Side-chain changes in a minibinder against a HutD-family protein

The starting design was an 83-residue minibinder that laid two helices against a patch of strands and loops on its target, a HutD-family protein from Cryobacterium. Every structure described here was predicted, and every outcome was inferred from those predictions without any measurement.

Target sequence: MTTTSASQPPHPHQIVHFGRLPRLPLEEGEGGTREIWTASVPGLDFIWQLKLLELRGPTATLRAPSHMHQLAVGMSGPQVLAGPVKRQLPLRRDQAMLVRSPTTVFRRPRLRMAGASRVLVLTFVSDGPDPTFSFDTLSGTASLPADTRAVIVLEGALDLAGDAVPSESALIVAPGAPRPVVDGHARLVILSLDDSTVAVAETP

Starting binder sequence: SNGFEGLTEEEKEEKYEIYIEVFEAINDFANEYEDRMTMDQDKEIKRLSDLLDDSYFGEGPSMKEARDIIKQALKEIKEEILR

This is the structural model for those sequences.
Amino acid sequence: MTTTSASQPPHPHQIVHFGRLPRLPLEEGEGGTREIWTASVPGLDFIWQLKLLELRGPTATLRAPSHMHQLAVGMSGPQVLAGPVKRQLPLRRDQAMLVRSPTTVFRRPRLRMAGASRVLVLTFVSDGPDPTFSFDTLSGTASLPADTRAVIVLEGALDLAGDAVPSESALIVAPGAPRPVVDGHARLVILSLDDSTVAVAETP
Amino acid sequence: SNGFEGLTEEEKEEKYEIYIEVFEAINDFANEYEDRMTMDQDKEIKRLSDLLDDSYFGEGPSMKEARDIIKQALKEIKEEILR
């Protein structure tokens, strides 16, 4: 008898469409933010959070809890400067910058004709290994790395077991899930972090 | 890709100082003349920002050359506006 005693069919992934996310104002600066995903362990605050920032003013400041750092990934639009309060450096499209500070300051050129500068920001707990990322172009079928936690589709589209992952969306992969096998033609950002060893505080 | 390969600490700092000087000059110019620029002049400001970034990443003229080019270009736009 193959019962439903394992009554939780695993969904090892979630697909997040950016256009369906609420756009909230930035707390400091002109523009908006969309929360793509927040990963938590029970009984604790989040252990990482991924956001899409849309920067429209000359400056913006992102503040995170004091035990967290940021990884900023240039996505599109005018170039920005990014970094801790003391010094900001250029961050171009398809580059990332690790900011070893709970505070990240963004500056951008005053370009009247340009739209928003779009930056992906991963906020993560600073006392573990740093996250990694890669920019990749996929054509055909591939198995994603085992420690993949998010795949952002910049251009094109992927298919995962019949589920479309179009541009301007993210595939979120649960810790411990089987490696996703995807197919398609897409330009991607792959975010990886080893959060499978974070202790579950609710147990001790 | 980085524009800092092989630079001394002093050279890295100079590169950053020139970048910020020119970044601020472009932004100050755009802010001051915002209401008086044509669409072509707005496009030129964008080109100058891109040139500065290219130079920073080692994909254009040196930072000092970029500064000279950009400051001259801003001077010329200003003269056109004030005619």
């Amino acid at each position: 008898m193959t019962t439903t005693s394992a009554s939780q069919p695993p969904h090892p992934h979630q697909i997040v469409h950016f256009g369906r996310l609420p756009r909230l104002p930035l707390e400091e600066g002109e523009g908006g933010t969309r929360e793509i995903w927040t990963a938590s362990v029970p009984g604790l605050d989040f252990i990482w959070q991924l956001k899409l920032l849309e920067l429209r003013g000359p400056t913006a400041t992102l503040r995170a809890p004091s035990h967290m750092h940021q990884l900023a990934v240039g996505m599109s639009g005018p170039q920005v400067l990014a970094g801790p309060v003391k010094r900001q450096l250029p961050l171009r499209r398809d580059q990332a910058m690790l900011v070893r500070s709970p505070t990240t300051v963004f500056r951008r050129p005053r370009l009247r004709m340009a739209g928003a500068s779009r930056v992906l920001v991963l906020t993560f707990v600073s006392d573990g290994p740093d996250p990694t990322f890669s920019f990749d172009t996929l054509s055909g079928t591939a198995s994603l790395p085992a420690d993949t936690r998010a795949v952002i589709v910049l251009e094109g589209a992927l298919d995962l077991a019949g589920d479309a992952v179009p541009s301007e969306s993210a595939l979120i992969v649960a810790p411990g899930a089987p490696r996703p096998v995807v197919d398609g033609h897409a330009r991607l950002v792959i975010l990886s972090l080893d959060d499978s060893t974070v202790a579950v505080a609710e147990t001790p | 890709s980085n524009g800092f390969e092989g630079l001394t600490e002093e050279e890295k700092e100079e590169k950053y100082e020139i970048y910020i000087e020119v970044f601020e000059a472009i932004n100050d110019f755009a802010n001051e003349y915002e209401d008086r620029m044509t669409m072509d002049q707005d496009k030129e400001i964008k080109r100058l920002s891109d040139l500065l970034d290219d130079s920073y990443f080692g994909e254009g003229p040196s930072m000092k050359e970029a500064r000279d080019i950009i400051k001259q270009a801003l001077k010329e736009i200003k003269e056109e506006i004030l005619r």

The site had a nonpolar middle, formed by the target's L81, P90 and P109, with arginines around it. The binder covered the middle with the rings of Y19 and F23 from helix 1 and Y56 and F57 from helix 2. Its acidic residues E13, E24, D42 and E59 formed salt bridges with the target's R87, R107, R112 and R92, respectively. Each step made one mutation in the best design so far and was judged against that design.

The first step, E13Y, replaced the helix 1 glutamate that paired with the target's R87. The variant ranked far lower and was dropped. It could not be placed reliably on the target. Tyrosine is bulky and uncharged, so either crowding or the loss of the salt bridge could have been responsible.

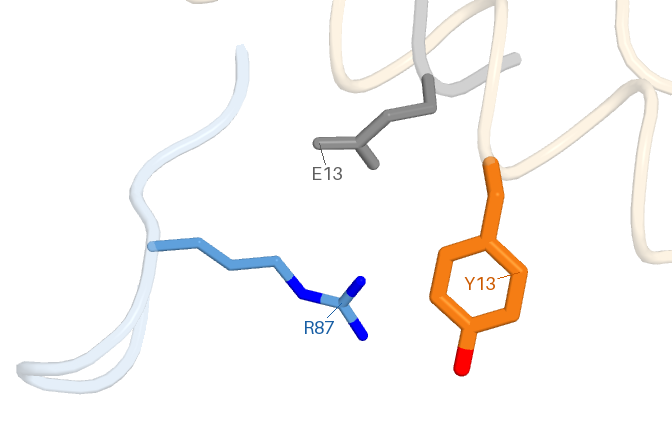
E13Y beside the target's R87, with the old side chain in gray, the new one in orange and target residues in blue. Here and below, any dashes link polar atoms that lie close in one sampled model; the discussion ignores those that don't recur across predictions.

F57V changed a helix 2 phenylalanine that lay against the target's P90, R92 and Q95. This design was expected to be a much weaker binder, and the start was retained. No dependable arrangement of the complex emerged. A short, branched valine probably could not cover the same surface as the ring, and it is also less favorable in a helix.

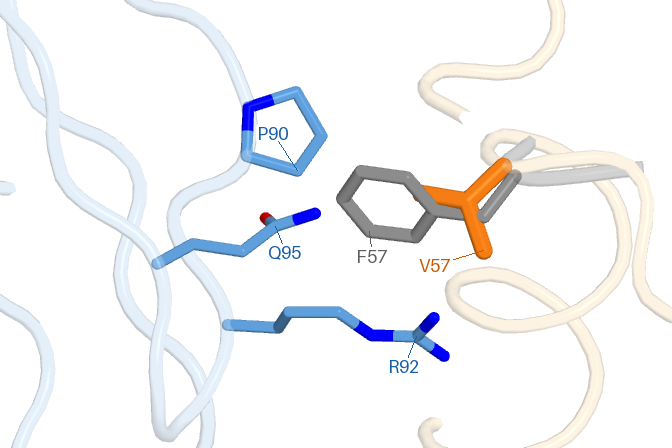
F57V, overlaid on the earlier design's pose, with the target's P90, R92 and Q95.

S1Y altered the binder's first residue, which sat in a loop and made a backbone hydrogen bond to the target's Q95. The ranking was essentially unchanged, and serine stayed. The tyrosine only grazed Q95, suggesting that this end of the chain contributed little with either side chain.

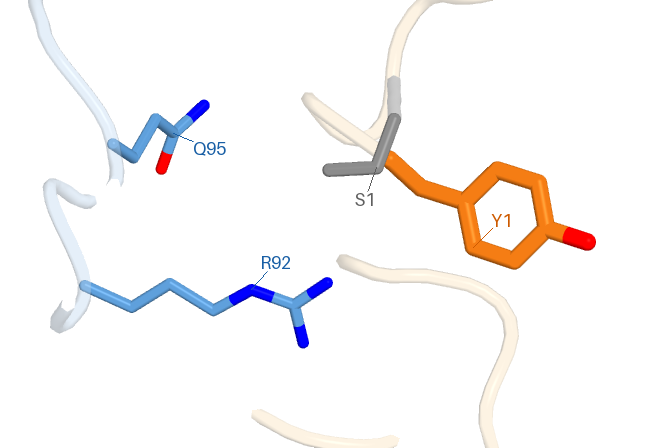
S1Y with the target's R92 and Q95.

Next, E13A cut the acidic partner of the target's R87 down to a methyl group. It ranked far below the start and was discarded. The prediction left the binder's position uncertain. Since alanine could hardly crowd anything, the missing carboxylate was the simplest explanation for both this result and that of E13Y.

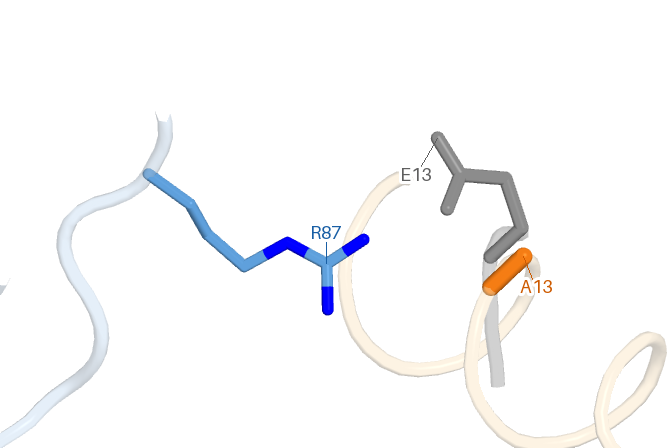
E13A with the target's R87.

E24R reversed the charge of another helix 1 glutamate, which formed a salt bridge with the target's R107. A much weaker binder was predicted, so the start remained in place. There was no trustworthy complex to inspect, but the mutation presumably removed an attraction and may have added repulsion between the two arginines.

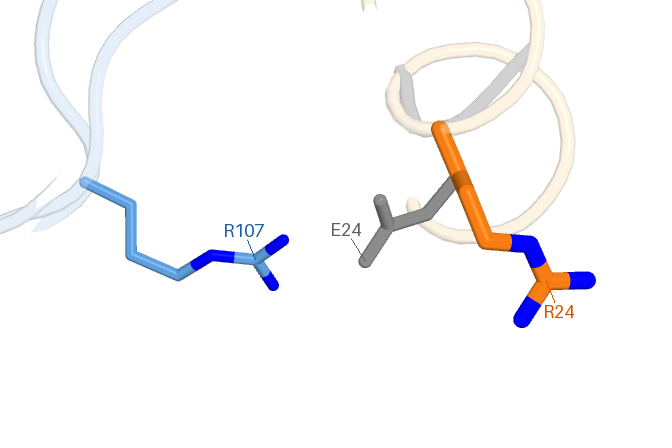
E24R, overlaid on the earlier design's pose, with the target's R107.

Y16L exchanged a helix 1 tyrosine that rested on the target's R87 and L89. The variant ranked lower and was not kept. Its placement on the target was unresolved. Leucine is hydrophobic, but it may have been a poor substitute for a flat ring able to lie along an arginine while also reaching the target's L89.

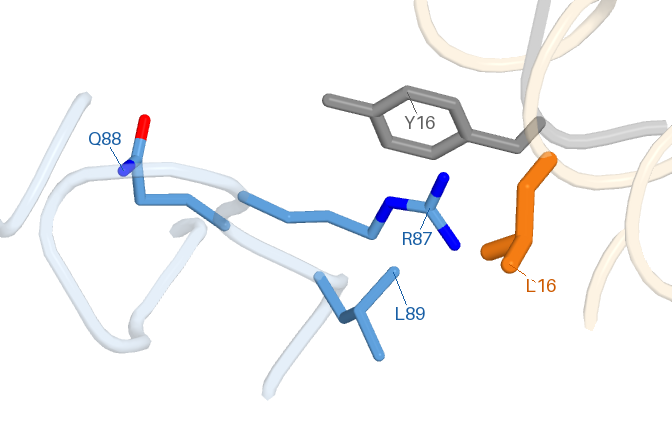
Y16L with the target's R87, Q88 and L89.

With E24L, the glutamate facing the target's R107 became a nonpolar residue. This design ranked far lower and was set aside. Again the binder had no well-defined position. Leucine brings no positive charge, so repulsion could not explain both results at position 24, and loss of the salt bridge was the likely common cause.

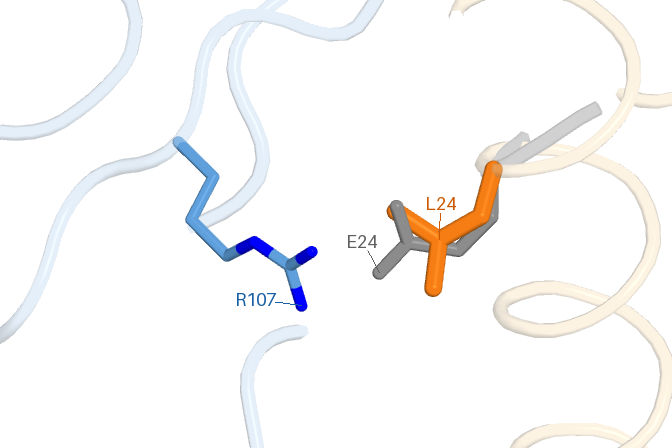
E24L with the target's R107.

S49E replaced a small helix 2 serine that only brushed the target's P109 and L111. The variant was expected to be a far weaker binder, leaving the start as the best design so far. The model offered no reliable contacts. A carboxylate is costly to remove from water, and these nonpolar neighbors probably gave it nothing in return.

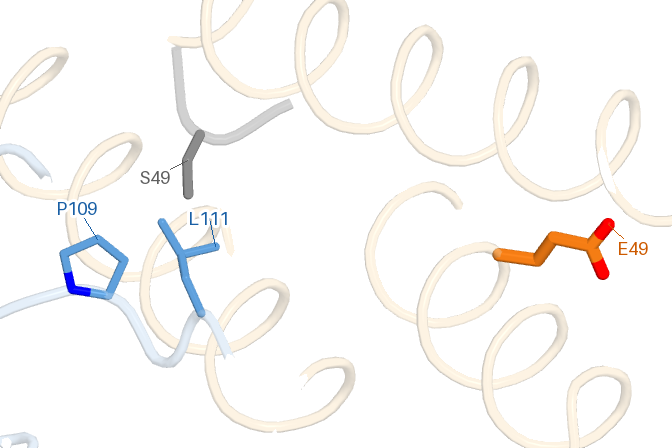
S49E, overlaid on the earlier design's pose, with the target's P109 and L111.

Y19F removed the hydroxyl from a helix 1 tyrosine lying on the target's L81 and P90. It ranked higher and became the best design so far. The phenylalanine kept both contacts, and salt bridges appeared elsewhere, from the binder's E34 and D53 to the target's R110 and R92, respectively. A plain ring probably suited this nonpolar spot by filling it without burying a polar group, although the added bridges may also have contributed.

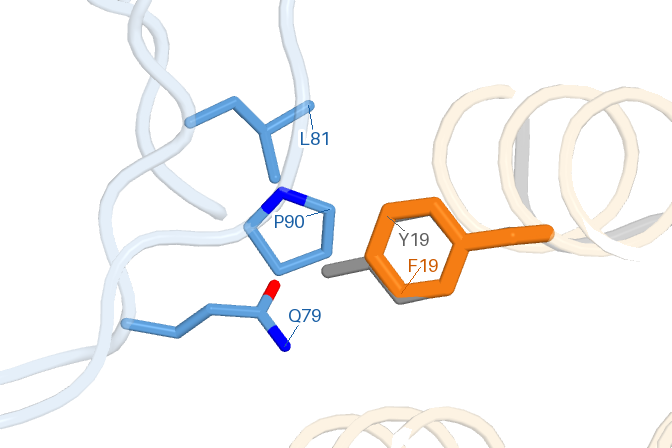
Y19F with the target's Q79, L81 and P90.

F57V was then made in the design carrying Y19F, where the ring at position 57 still touched the target's P90, R92 and Q95. The variant ranked far lower, and F57 was retained. As before, no convincing complex formed in the prediction. The same result in two backgrounds supported the inference that this ring was an important anchor.

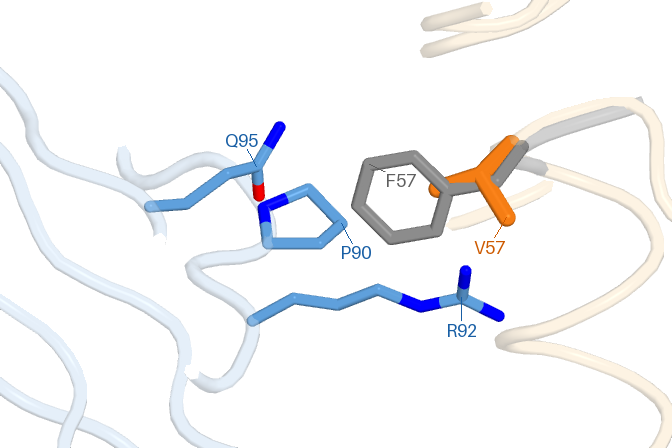
F57V, superimposed on the earlier design's pose, with the target's P90, R92 and Q95.

E13Q turned the glutamate paired with the target's R87 into its neutral amide. The result was expected to be a weaker binder and was not carried forward. Glutamine made only marginal contact with R87. Because it has nearly the shape of glutamate, this was the clearest indication that position 13 depended on charge, in keeping with the tyrosine and alanine variants.

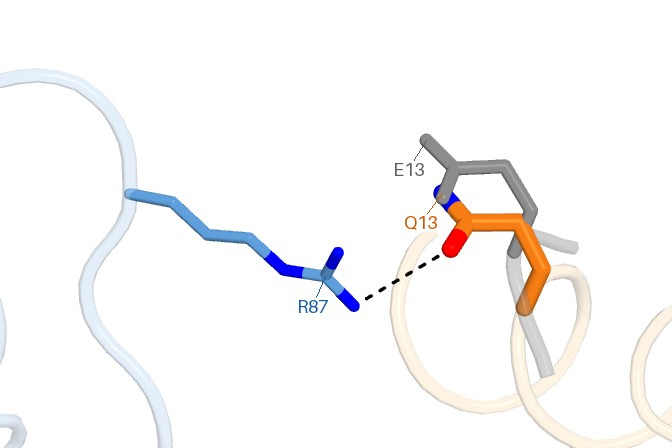
E13Q with the target's R87.

F19M put a flexible chain in place of the ring that covered the target's L81 and P90. It ranked lower, so phenylalanine stayed. Methionine reached the same two residues. Elsewhere, the binder's E34 and D42 gained packing against the target's R110 and M113, while the binder's N27 and N31 lost theirs against the target's P109 and R110. These exchanges did not clearly explain the decline, though a rigid ring may have fitted more snugly.

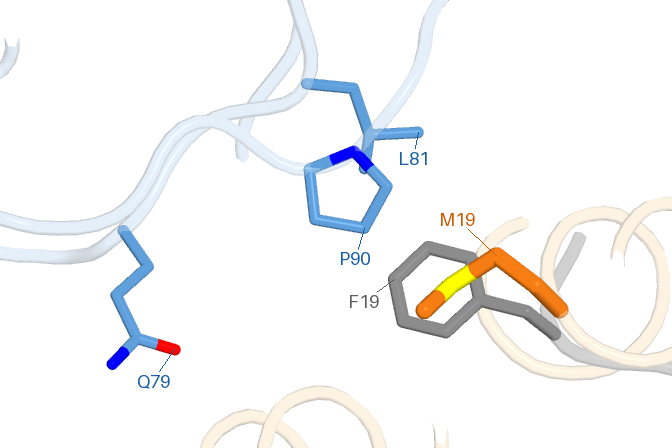
F19M with the target's Q79, L81 and P90.

One turn along helix 1, F23L changed a phenylalanine that touched the target's L81, R107, R108 and P109. The prediction was for a much weaker binder, and the mutation was dropped. Where the variant would sit remained unclear. The ring had spanned strand and loop residues of the target, which the smaller leucine probably could not do.

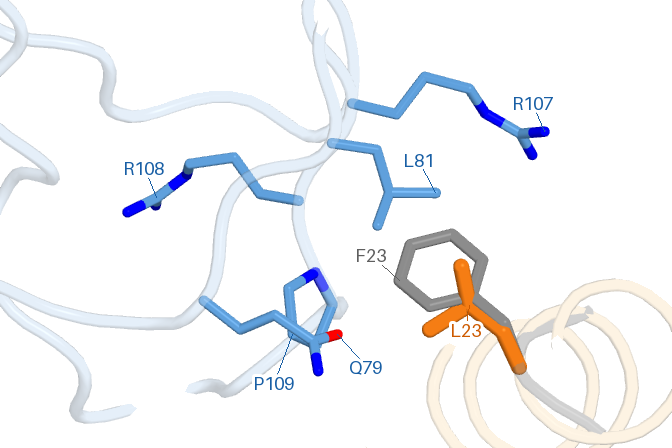
F23L, overlaid on the earlier design's pose, with the target's L81, R107, R108 and P109.

F19W enlarged the ring resting on the target's L81 and P90. This variant ranked far below the best design so far and was discarded. It gave no credible bound arrangement. Tryptophan was probably too large for the space, which suggested that size mattered here as well as aromatic character.

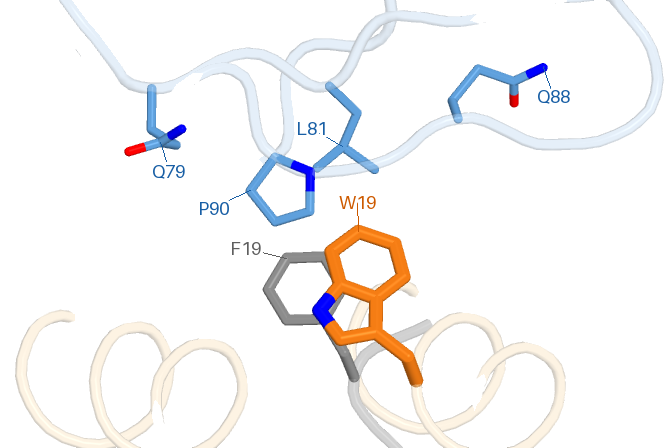
F19W with the target's Q79, L81, Q88 and P90.

S49Y returned to the helix 2 serine, which in the Y19F design lay against the target's P109. The variant was expected to be a much stronger binder, and Y19F/S49Y became the best design so far. The tyrosine covered the target's P109 and L111 and made a hydrogen bond to the backbone of R110 between them. The binder's N27 gave up its own bond to that backbone and its contact with P109, and the binder's F23 lost contact with the target's R108. Those losses were apparently outweighed by a side chain that matched both the loop's nonpolar surface and its polar backbone, as the charged glutamate of S49E presumably could not.

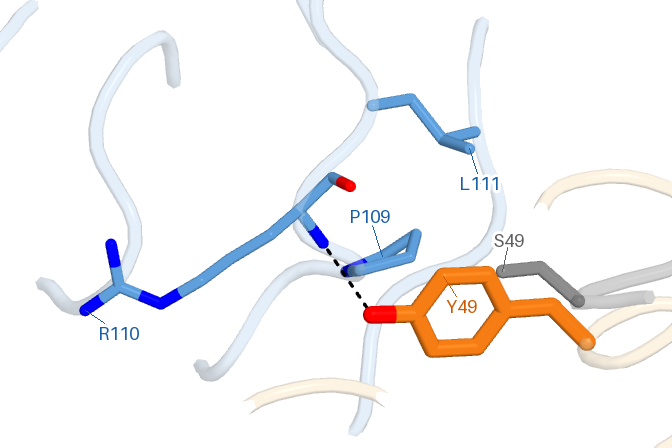
S49Y with the target's P109, R110 and L111.

D53F replaced a helix 2 aspartate that touched and hydrogen-bonded to the target's Q79 and formed a salt bridge with the target's R92. It ranked higher and was carried forward. The new ring lay across the target's Q79, V80, L81 and P90, and the binder's S1 gained a backbone hydrogen bond to R92. The aspartate's polar interactions disappeared, as did a salt bridge from the binder's D54 to R92 and the contact between the binder's F57 and the target's Q95. Covering more of the nonpolar middle was probably worth more than these, especially as R92 still had the binder's E59 as a partner.

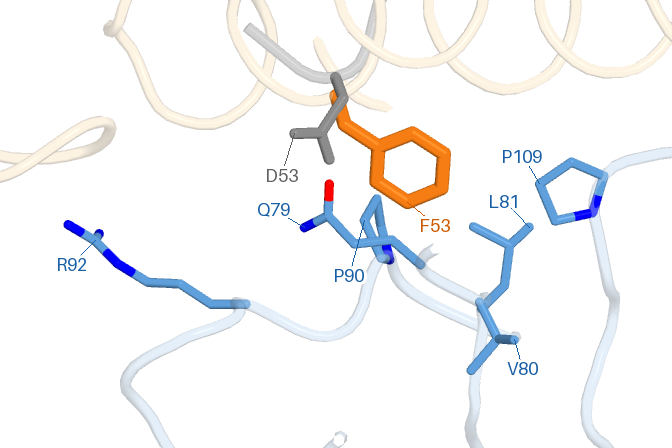
D53F with the target's Q79, V80, L81, P90 and R92.

F19R placed a long, positively charged side chain where phenylalanine met the target's L81 and P90. The variant ranked far lower and was not kept. The arginine found no consistent partner on the target. The binder's Y16 and N27 gained hydrogen bonds to the target's backbone at K86 and R108, and the binder's F23 regained R108, while N27 and F53 lost contact with the target's R110 and V80. The likely cost was trading hydrophobic packing for a charge in a nonpolar spot, on a surface already rich in arginine.

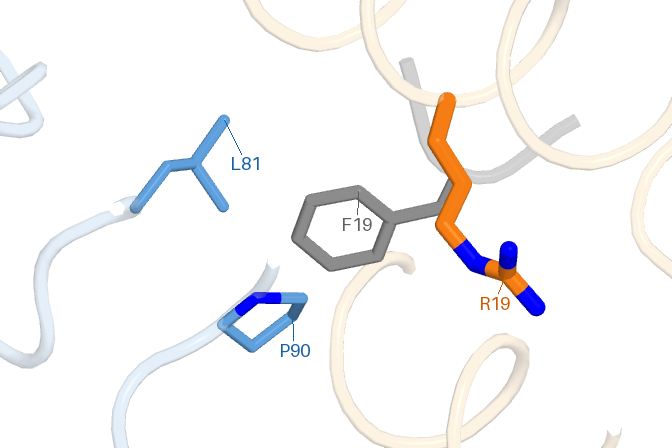
F19R with the target's L81 and P90.

The best design overall was Y19F/S49Y/D53F. It ranked far higher than the start, and its interface was predicted with confidence.

Final binder sequence: SNGFEGLTEEEKEEKYEIFIEVFEAINDFANEYEDRMTMDQDKEIKRLYDLLFDSYFGEGPSMKEARDIIKQALKEIKEEILR

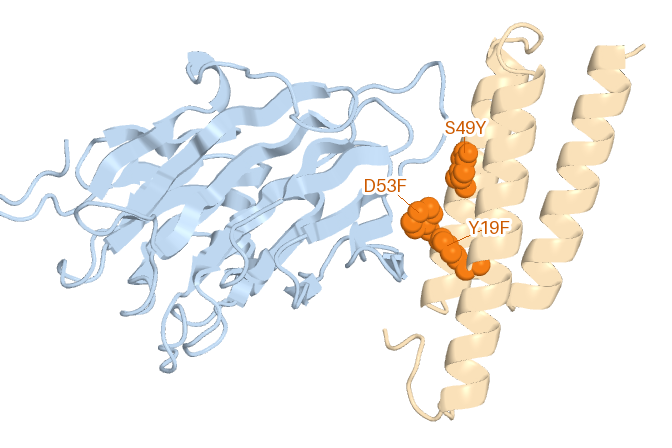
The whole final complex, with the target in pale blue, the binder in pale orange and the side chains that differ from the start as orange spheres.

Against this target, the predictions favored a binder with an aromatic center. Phenylalanine was preferred at binder positions 19, 23, 53 and 57, over and beside the target's L81, P90 and P109. Tyrosine was preferred at position 16, along the target's R87 and L89, and at position 49, where it could both cover the target's P109 to L111 loop and bond to its backbone. Around that center, the predictions favored glutamate at positions 13 and 24, facing the target's R87 and R107. The binder's D42, Y56 and E59 also made contacts in the final model, but their importance was not tested.

The changes to avoid, by the same predictions, were removing the negative charge at 13 or 24, exchanging the rings at 16, 23 or 57 for smaller aliphatic side chains, and making position 19 more polar, more flexible or bulkier than phenylalanine. Despite the target's many arginines, acids were not favored everywhere: at positions 49 and 53, within reach of nonpolar surface, a ring was expected to give the stronger binder.